Shaping an antibody Fv against an Ltp family lipoprotein

The target was an Ltp family lipoprotein from the Terrabacteria group, possibly a single domain of the full protein.

Target sequence: MRSQLVSFEKYSQEASDYAVDNAGIDYNKQALEKAKQYQDTLAMSPDAIRDQLVNFDKFTQEEADYAVANLK

Starting Fv: VH: QVQLQESGGGLVQPRGSLKLSCAASGFTFSDSIMNWVRQAPGKGLEWVARINSSYQDYATYYADSVRDRFTISRDDSQSMLYLQMNNLKTEDTGIYYCVRDADKGAMDYWGQGTTLTVSS VL: DIQLTQSPSSLAVSAGEKVTMNCKSSQNLIFEDIGIYLLAWYRQKPGQSPKLLIYWASNRYSGVPDRFTGSGSGTDFTLTISSVQAEDLAVYYCKQRINGTTFGGGTKLEIK

Predicted complex (target, then binder):
């Protein structure tokens, strides 16, 4: 889904900006939810979770940083 | 190098109490989920208890066989894991291992174990 | 609770032979978020603490020889030793972590 949005040369700038904004909000919450699952299920440290979110799950660094900062 | 060293095992009478300790070094203890796993003589492995890191408010989990009798705890400032065992039964006899959960959800480091014998 | 049933309970083979042992789970061990199975294998040599061999059903832990292979999916998992060596005399345990933590009953491997 995200990669499809970035390959949108044929679409209007307004539609692209709206989609990115909504996806960005969703991705922060999705990153946090996945971070909690990694911590509880896989016993990952915060640093390992950050790396997993970026390198495996393909979240942005900012989304992964948001997730780790909001773990209890 | 990761090290886990259990201590405090011994001979205890039924209904007695004993506290096990585990000294940890070579890793950031405060980031790790920790477990106790036991093994009765000649028997298989049995998970006993788990304590999460501060990121999950030190949430604890217990096997049904020890619930309400055992208490897992930790002291991150001293890198220590504990198991308080009350109302001990002969079935609690065995080797008790201090165990770290790995980033992969598997138990990658085990101590050498401390032996508890519950006998009249 | 998730139950793990290991089979056989024991077996004896000659050095150099191929060994397979099984672990069956009462529930699917899939962690769908990343498409892995939360099944691990441990080796416990006589008088020693258990050591991790395989995590996520098929990944070798650091330092584990290539002769150890984990496979399987869903509820059915296999540990294979392609050419058994004398130091492989041990009890092998599977463990799940998808819901709580449960060990299988173990498979004792003896060398003739």
């Amino acid at each position: 889904m995200r990669s499809q949005l970035v390959s949108f040369e044929k679409y209007s700038q307004e539609a692209s900006d709206y989609a990115v904004d909504n996806a960005g909000i969703d991705y922060n919450k999705q990153a946090l939810e996945k971070a909690k699952q990694y911590q509880d299920t896989l016993a990952m440290s915060p640093d390992a979770i950050r790396d997993q979110l970026v390198n495996f799950d393909k979240f942005t660094q900012e989304e992964a940083d948001y997730a780790v900062a909001n773990l209890k | 190098q990761v090290q886990l060293q259990e201590s405090g095992g011994g001979l205890v009478q039924p209904r007695g109490s004993l506290k096990l300790s585990c000294a940890a070094s070579g890793f950031t203890f405060s980031d790790s989920i920790m477990n106790w796993v036991r093994q009765a003589p000649g028997k298989g492995l049995e998970w006993v208890a788990r304590i999460n890191s501060s990121y999950q408010d030190y949430a604890t989990y217990y096997a049904d066989s020890v619930r309400d009798r055992f208490t897992i705890s930790r002291d991150d400032s001293q890198s220590m894991l504990y198991l308080q065992m009350n109302n001990l039964k002969t079935e609690d006899t065995g080797i008790y291992y201090c165990v770290r959960d790995a980033d992969k959800g598997a138990m990658d480091y085990w101590g050498q174990g401390t032996t508890l014998t519950v006998s009249s | 609770d998730i139950q793990l049933t290991q089979s056989p309970s024991s077996l004896a083979v000659s050095a150099g032979e191929k060994v397979t042992m099984n672990c069956k789970s009462s529930q699917n061990l899939i962690f769908e978020d990343i498409g892995i199975y939360l099944l691990a294998w441990y080796r416990q040599k006589p008088g020693q603490s258990p050591k991790l061999l395989i995590y996520w059903a098929s990944n070798r832990y650091s330092g584990v020889p290539d002769r150890f292979t984990g496979s399987g999916s869903g509820t059915d998992f296999t540990l294979t030793i392609s050419s058994v060596q004398a130091e492989d005399l041990a009890v092998y345990y599977c463990k799940q972590r998808i819901n709580g933590t449960t060990f299988g009953g173990g498979t004792k491997l003896e060398i003739k």

The site lay on helices and adjoining loops in the target's C-terminal half, a mix of polar and hydrophobic residues. All structures and binding outcomes here were computed, and none was measured in an assay. Numbering runs sequentially along each chain. Binder residues are marked VH or VL, and unmarked residues are the target's. Each round was made from, and compared with, the parent, meaning the best design so far.

Round 1 made VH S54F/G105S, in CDR-H2 and CDR-H3. The starting Fv had no dependable placement on the target, so neither old residue had known partners. The mutant was expected to bind about as the parent did, and the parent stayed. Its placement was also uncertain, leaving no contacts to interpret.

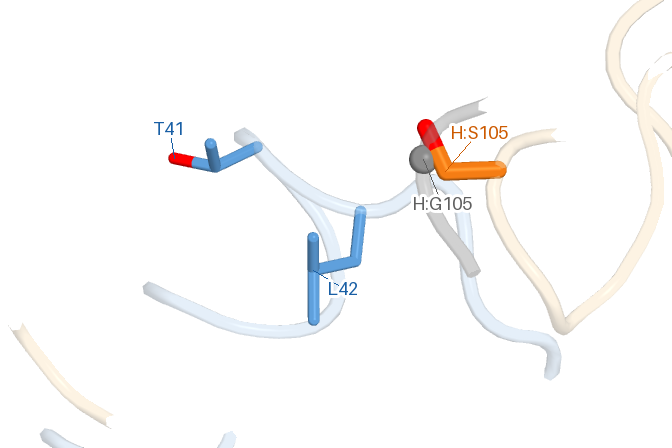
VH G105S near Thr41 and Leu42, with the old side chain gray, the new one orange and target residues blue. Throughout, dashed lines are the polar contacts of just the one model drawn; the discussion ignores those that don't recur across predictions.

Round 2 tried VL I36E/L38W at two aliphatic CDR-L1 positions, again without known partners. The thing to know about this pair is that it weakened the predicted interaction, and it was dropped. The Fv still did not settle, so the reason remained unclear.

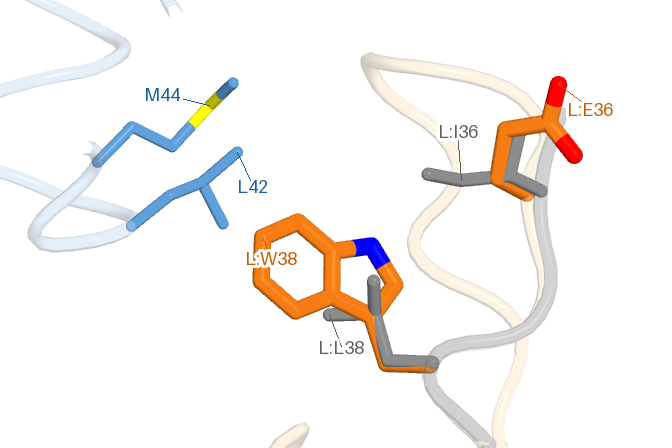
VL I36E/L38W near Leu42 and Met44, with the old binder laid onto the new pose.

Round 3 replaced two aspartates of the still unplaced Fv, through VH D103W in CDR-H3 and VL D33L in CDR-L1. Predicted affinity improved, and both swaps were kept. A defined pose emerged, with VL Leu33 against Lys34 and Gln37 and VH Trp103 grazing Ala43. Leucine can lie along the carbon stems of such polar residues, and shedding two charges may have made burial cheaper.

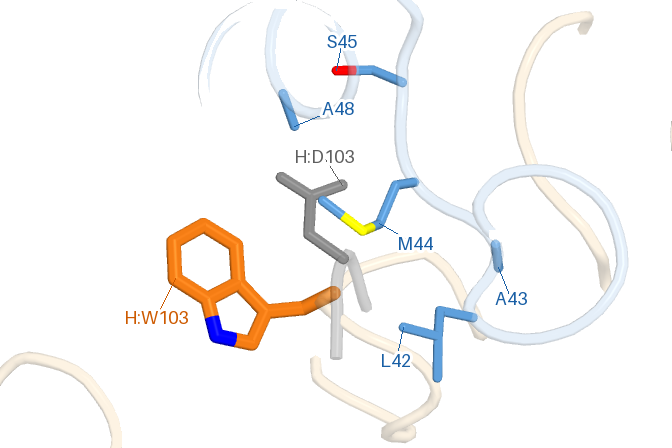
VH D103W beside Leu42, Ala43 and Met44.

Round 4 made VL I34M/N99S. VL Ile34 rested on Tyr38 and Phe56, while VL Asn99 in CDR-L3 had no lasting partner. Modelled binding strength was higher than the parent's, and the variant took over. VL Met34 kept both aromatic neighbors and reached Gln52, while VL Ser99 stayed free. Methionine's longer, flexible chain plausibly fitted better, though it was not tested alone.

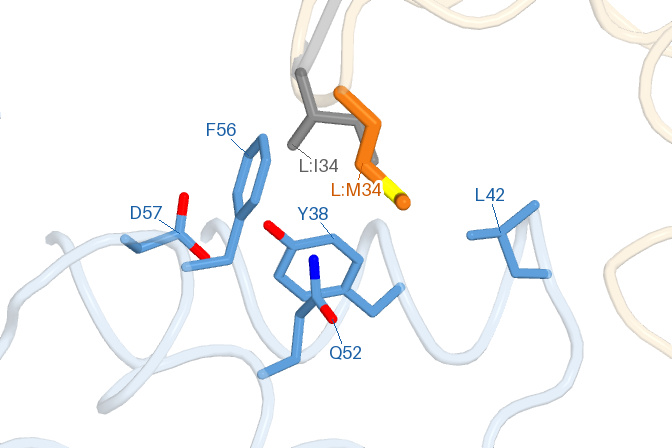
VL I34M among Tyr38, Gln52 and Phe56.

Round 5 tested VH Q56N/W103G. VH Gln56 in CDR-H2 brushed Gln39 and Asp40, and VH Trp103 brushed Leu42. With these swaps the binder appeared, in the model, to bind less tightly, and the parent stayed. The shorter VH Asn56 reached only Gln39, VH Gly103 still skimmed Leu42, and VL Met34 lost Phe56. That lost packing may have mattered, but neither swap could be singled out.

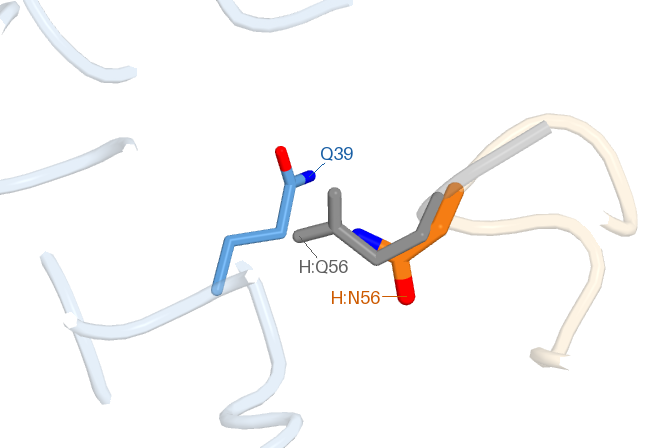
VH Q56N beside Gln39, with the old binder laid onto the new pose.

Round 6 combined VH D57K with VL L33F. VH Asp57 formed a salt bridge with Lys72, and VL Leu33 lay on Lys34, Gln37 and Tyr38. The pair left predicted binding far weaker and was discarded. VH Lys57 found no partner, VL Phe33 moved to Thr41, and the pose shifted. New contacts to Ser45, Pro46 and Lys72 came at the expense of VL packing on Tyr38 and Phe56 and VL Arg97's hydrogen bond to Thr41. Charge reversal, the bulky ring or both probably displaced the Fv.

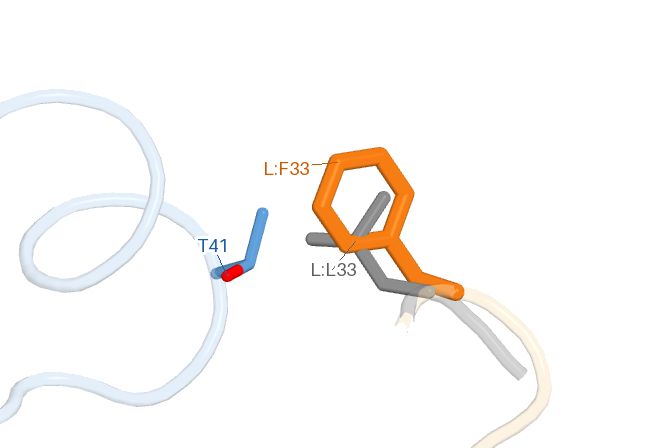
VL L33F beside Thr41, with the old binder laid onto the new pose.

Round 7 made VL L38V/I98L. VL Leu38 leaned on Leu42, and VL Ile98 had no regular contact. The mutant was expected to bind more avidly and became the parent. VL Val38 sat against Thr41, VL Leu98 grazed it, and VH Tyr55 gained a main-chain hydrogen bond with Lys72. The smaller valine perhaps let the whole Fv seat better.

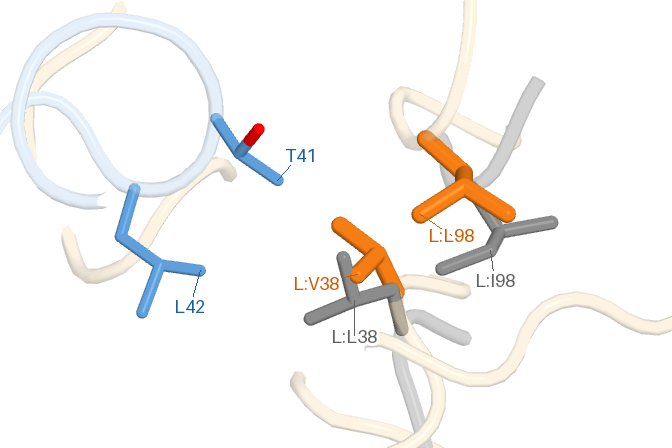
VL L38V/I98L beside Thr41 and Leu42.

Round 8 tried VH N52R/W103G. VH Asn52 in CDR-H2 touched Asp40 lightly, and VH Trp103 by now held nothing consistently. The pair weakened the computed interaction and was not kept. VH Arg52 formed a salt bridge with Asp40, but VH Arg50 lost its own, and VH Gly103 only skimmed Leu42, Ala43 and Met44. The new arginine seemingly traded one bridge for another.

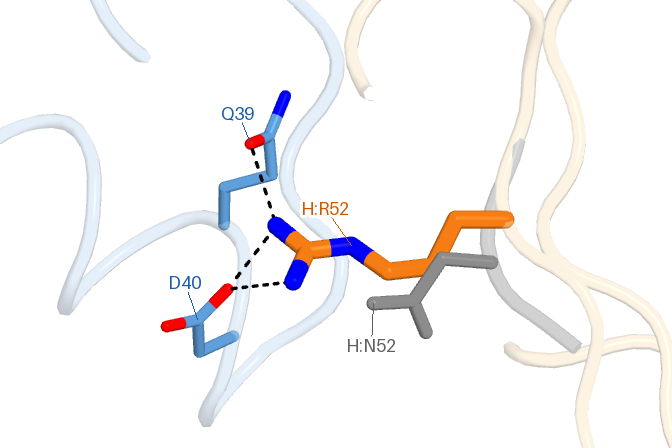
VH N52R near Gln39 and Asp40.

Round 9 paired VH N52R with VL Y37N. VH Asn52 still brushed Asp40, and VL Tyr37 had no steady partner. Predicted affinity worsened sharply, so the parent stood. VH Arg52 lay against Asp40 and again took over VH Arg50's salt bridge, while VL Asn37 made no lasting contact. The contacts did not explain so large a fall, though the tyrosine may have supported CDR-L1 from within.

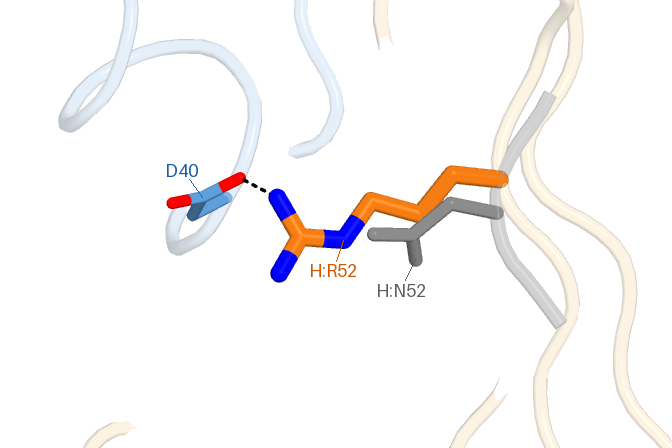
VH N52R beside Asp40.

Round 10 made VH G105Y with VL M34F. VH Gly105 shared a backbone hydrogen bond with Leu42, and VL Met34 rested on Tyr38. Modelled binding strength was far below the parent's, and the swaps were dropped. No reliable pose remained. A ring in place of a glycine so close to the target probably caused crowding, though the rigid phenylalanine could also have contributed.

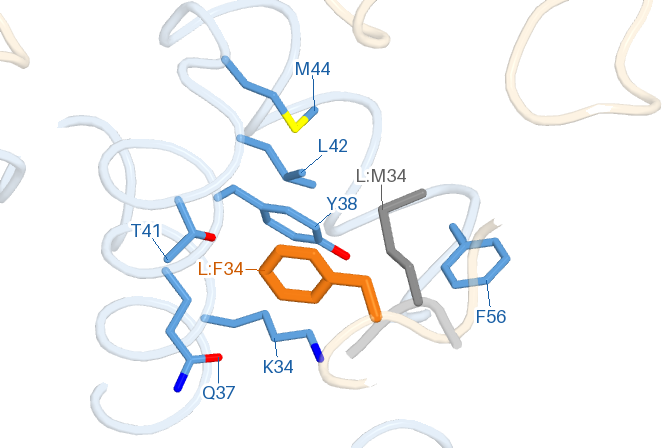
VL M34F with nearby Tyr38, Leu42 and Phe56.

Round 11 tested VH I33F/W103G. VH Ile33 in CDR-H1 sat on Ala43, and VH Trp103 had no firm contact. With this pair the binder was predicted to bind more tightly, and both swaps went forward. VH Phe33 spanned Gln39 and Ala43, VH Gly103 skimmed Leu42 through Met44, and VH Arg50 lost its bridge to Asp40. Round 8 had put the same glycine on the same parent, so the ring's broader packing was the likelier source of the gain.

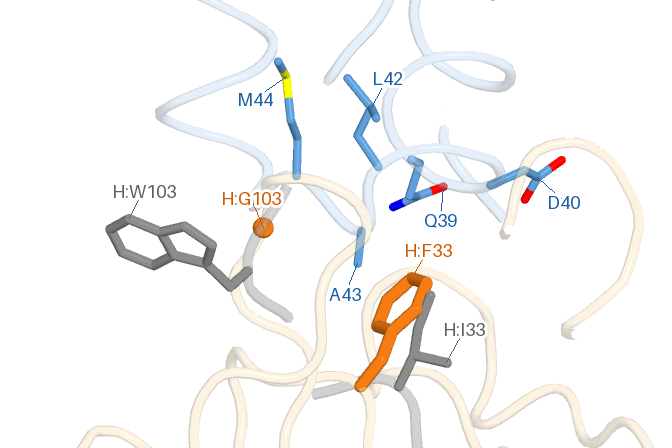
VH I33F/W103G with Gln39, Leu42, Ala43 and Met44.

Round 12 combined VH Y55K with VL R97S. VH Tyr55 lay on Pro46, and VL Arg97 in CDR-L3 hydrogen-bonded to the backbone of Asp40 and Thr41. The pair left the binder binding less tightly in the prediction, and the parent stayed. VH Lys55 still met Pro46, but VL Ser97 merely grazed Thr41, and VH Gln56 lost its hydrogen bond to Gln39. Serine was presumably too short to reach the carbonyls that arginine had held.

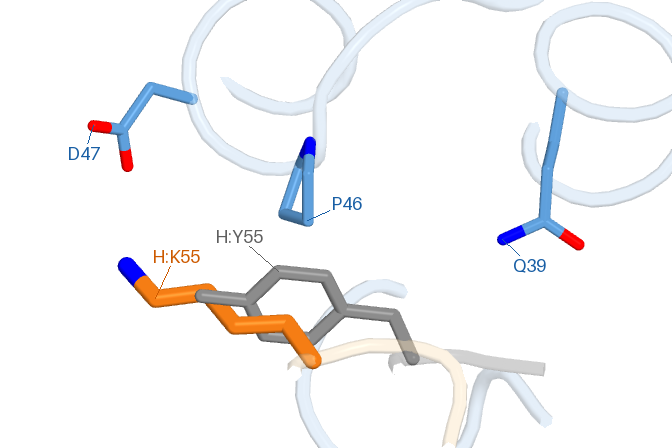
VH Y55K near Gln39, Pro46 and Asp47.

Round 13 made VH K104L/G105Y, at two residues that both hydrogen-bonded to Leu42, backbone to backbone. The mutant was expected to bind far less avidly and was discarded. As in round 10, which shared VH Tyr105, no trustworthy placement survived. This suggested that the main-chain pairing left no room for a large side chain there, although serine had been uninformative in the unplaced Fv.

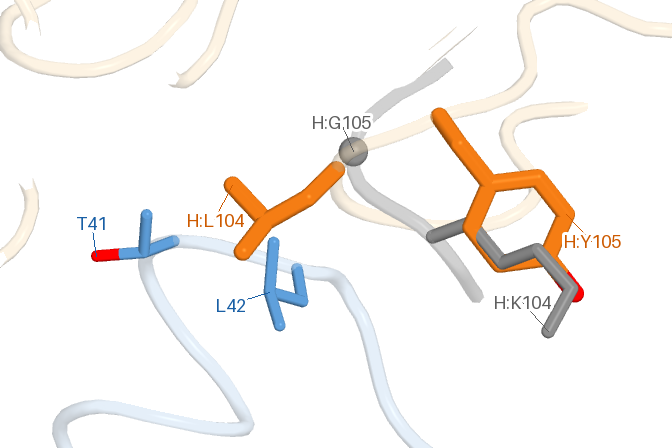
VH K104L/G105Y near Thr41 and Leu42, with the variant laid onto the earlier design's pose.

Round 14 tried VH G103R with VL I36K. VH Gly103 skimmed Leu42, Ala43 and Met44, and VL Ile36 pressed on Leu42. These swaps greatly weakened the predicted interaction and were dropped. The Fv lost its defined position, plausibly because two charges now faced a hydrophobic patch. Bulk alone was a poorer explanation, since tryptophan had fitted at VH position 103.

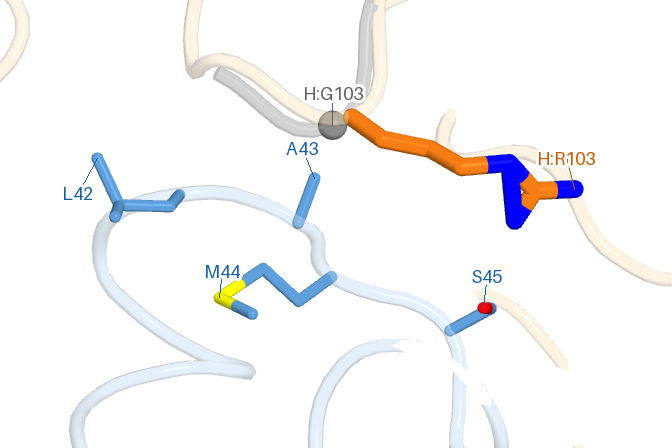
VH G103R near Leu42, Ala43, Met44 and Ser45.

Round 15 paired VH Y55L with VL L98N. VH Tyr55 rested on Pro46, and VL Leu98 brushed Thr41. Computed affinity worsened, and the parent remained. VH Leu55 kept Pro46, but VL Asn98 fell out of contact and VL Ile36 lost Leu42. The hydrophobic cover around Thr41 and Leu42 had apparently loosened.

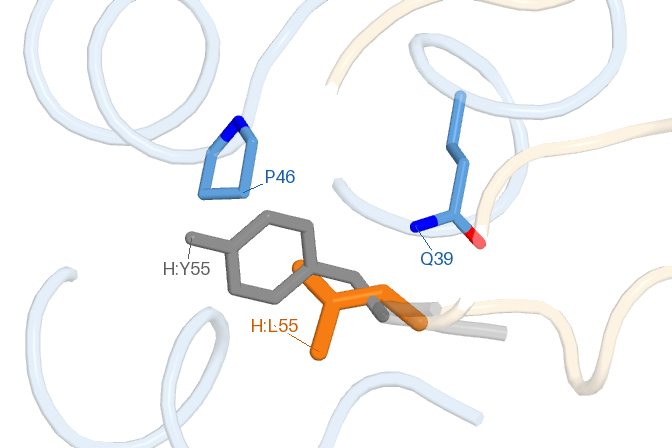
VH Y55L near Gln39 and Pro46.

Round 16 made VH F33Y with VL F31V. VH Phe33 covered Gln39 and Ala43, and VL Phe31 in CDR-L1 nestled among Gln37, Tyr38, Thr41 and Leu42. Predicted binding strength was far lower than the parent's, and neither swap was kept. The pose became uncertain. Valine probably could not fill the ring's place, though the added tyrosine hydroxyl may also have interfered.

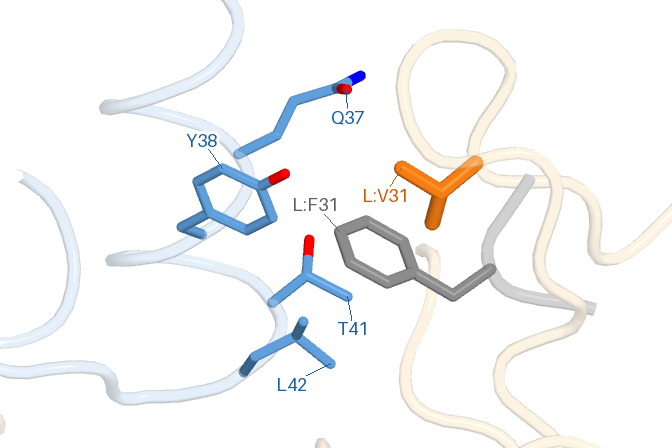
VL F31V among Gln37, Tyr38, Thr41 and Leu42.

Round 17 tested VH N52R/Q56N. VH Asn52 no longer had a steady partner, and VH Gln56 lay against Gln39 and hydrogen-bonded to it. With these swaps the binder appeared to bind more tightly in the model, and it became the parent. VH Arg52 lay along Asp40 and formed a salt bridge, while VH Asn56 kept the hydrogen bond. Both swaps had featured in weaker variants, but VH Arg50 had since released Asp40, so the arginine probably now added a bridge instead of replacing one.

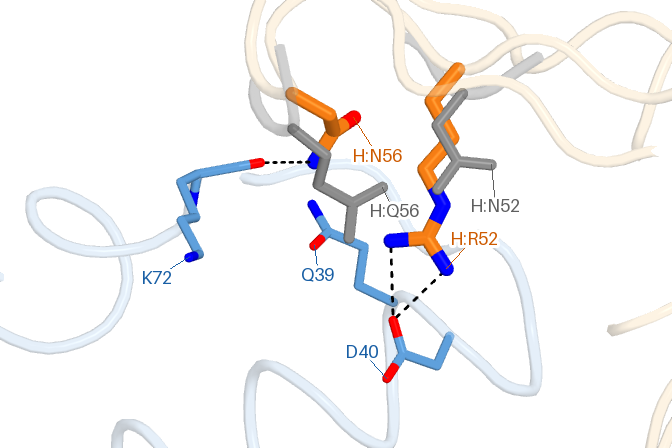
VH N52R/Q56N with Gln39, Asp40 and Lys72.

Round 18 combined VH Y55L with VL R97V. VH Tyr55 now touched Pro46, Val68 and Leu71 and hydrogen-bonded to Val68's backbone, while VL Arg97 still held the backbone of Asp40 and Thr41. The pair left predicted binding weaker and was dropped. VH Leu55 kept Pro46 and Leu71 but lost Val68, VL Val97 only brushed Thr41, and VL Val38 lost Leu42. Neither aliphatic side chain could donate the old hydrogen bonds, which likely explained the decline.

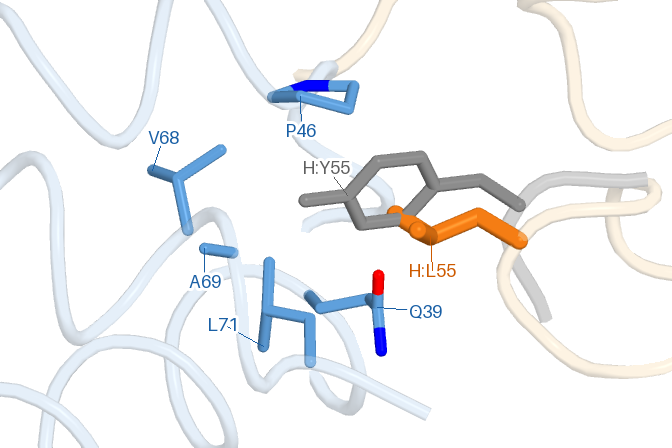
VH Y55L near Pro46, Val68 and Leu71.

The best design overall was that of round 17, with a confidently modelled interface and far better predicted binding than the start. It carried VH I33F/N52R/Q56N/D103G and VL D33L/I34M/L38V/I98L/N99S.

Final Fv: VH: QVQLQESGGGLVQPRGSLKLSCAASGFTFSDSFMNWVRQAPGKGLEWVARIRSSYNDYATYYADSVRDRFTISRDDSQSMLYLQMNNLKTEDTGIYYCVRDAGKGAMDYWGQGTTLTVSS VL: DIQLTQSPSSLAVSAGEKVTMNCKSSQNLIFELMGIYVLAWYRQKPGQSPKLLIYWASNRYSGVPDRFTGSGSGTDFTLTISSVQAEDLAVYYCKQRLSGTTFGGGTKLEIK

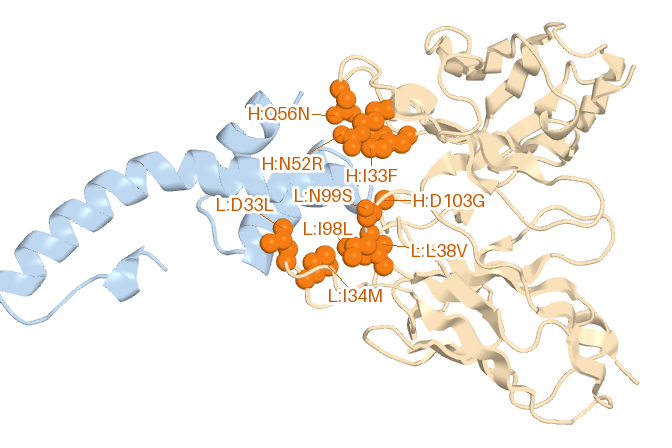
The final complex, with the target pale blue, the binder pale orange and side chains that differ from the start as orange spheres.

The predictions favored hydrophobic cover over the helix running from Lys34 to Leu42, supplied by an aromatic ring at VL Phe31 and the aliphatic VL Leu33, Met34, Ile36 and Val38. They favored close approach by CDR-H3, with the backbone of VH Lys104 and Gly105 bonding to Leu42 and VH Asp101 against Ala43. Around this core they preferred VH Phe33 over Gln39 and Ala43, and VH Tyr55 against Pro46, Val68 and Leu71. The polar anchors were VL Arg97 for the backbone of Asp40 and Thr41, an amide at VH position 56 for Gln39, and one arginine, finally VH Arg52, for Asp40.

They disfavored charged swaps facing Leu42, tyrosine at VH position 105, lysine at VH position 57, phenylalanine at VL positions 33 and 34, and the removal of VL Phe31, VL Tyr37, VL Arg97 or VH Tyr55. Because every swap came with a partner, these preferences remained inferences about individual positions.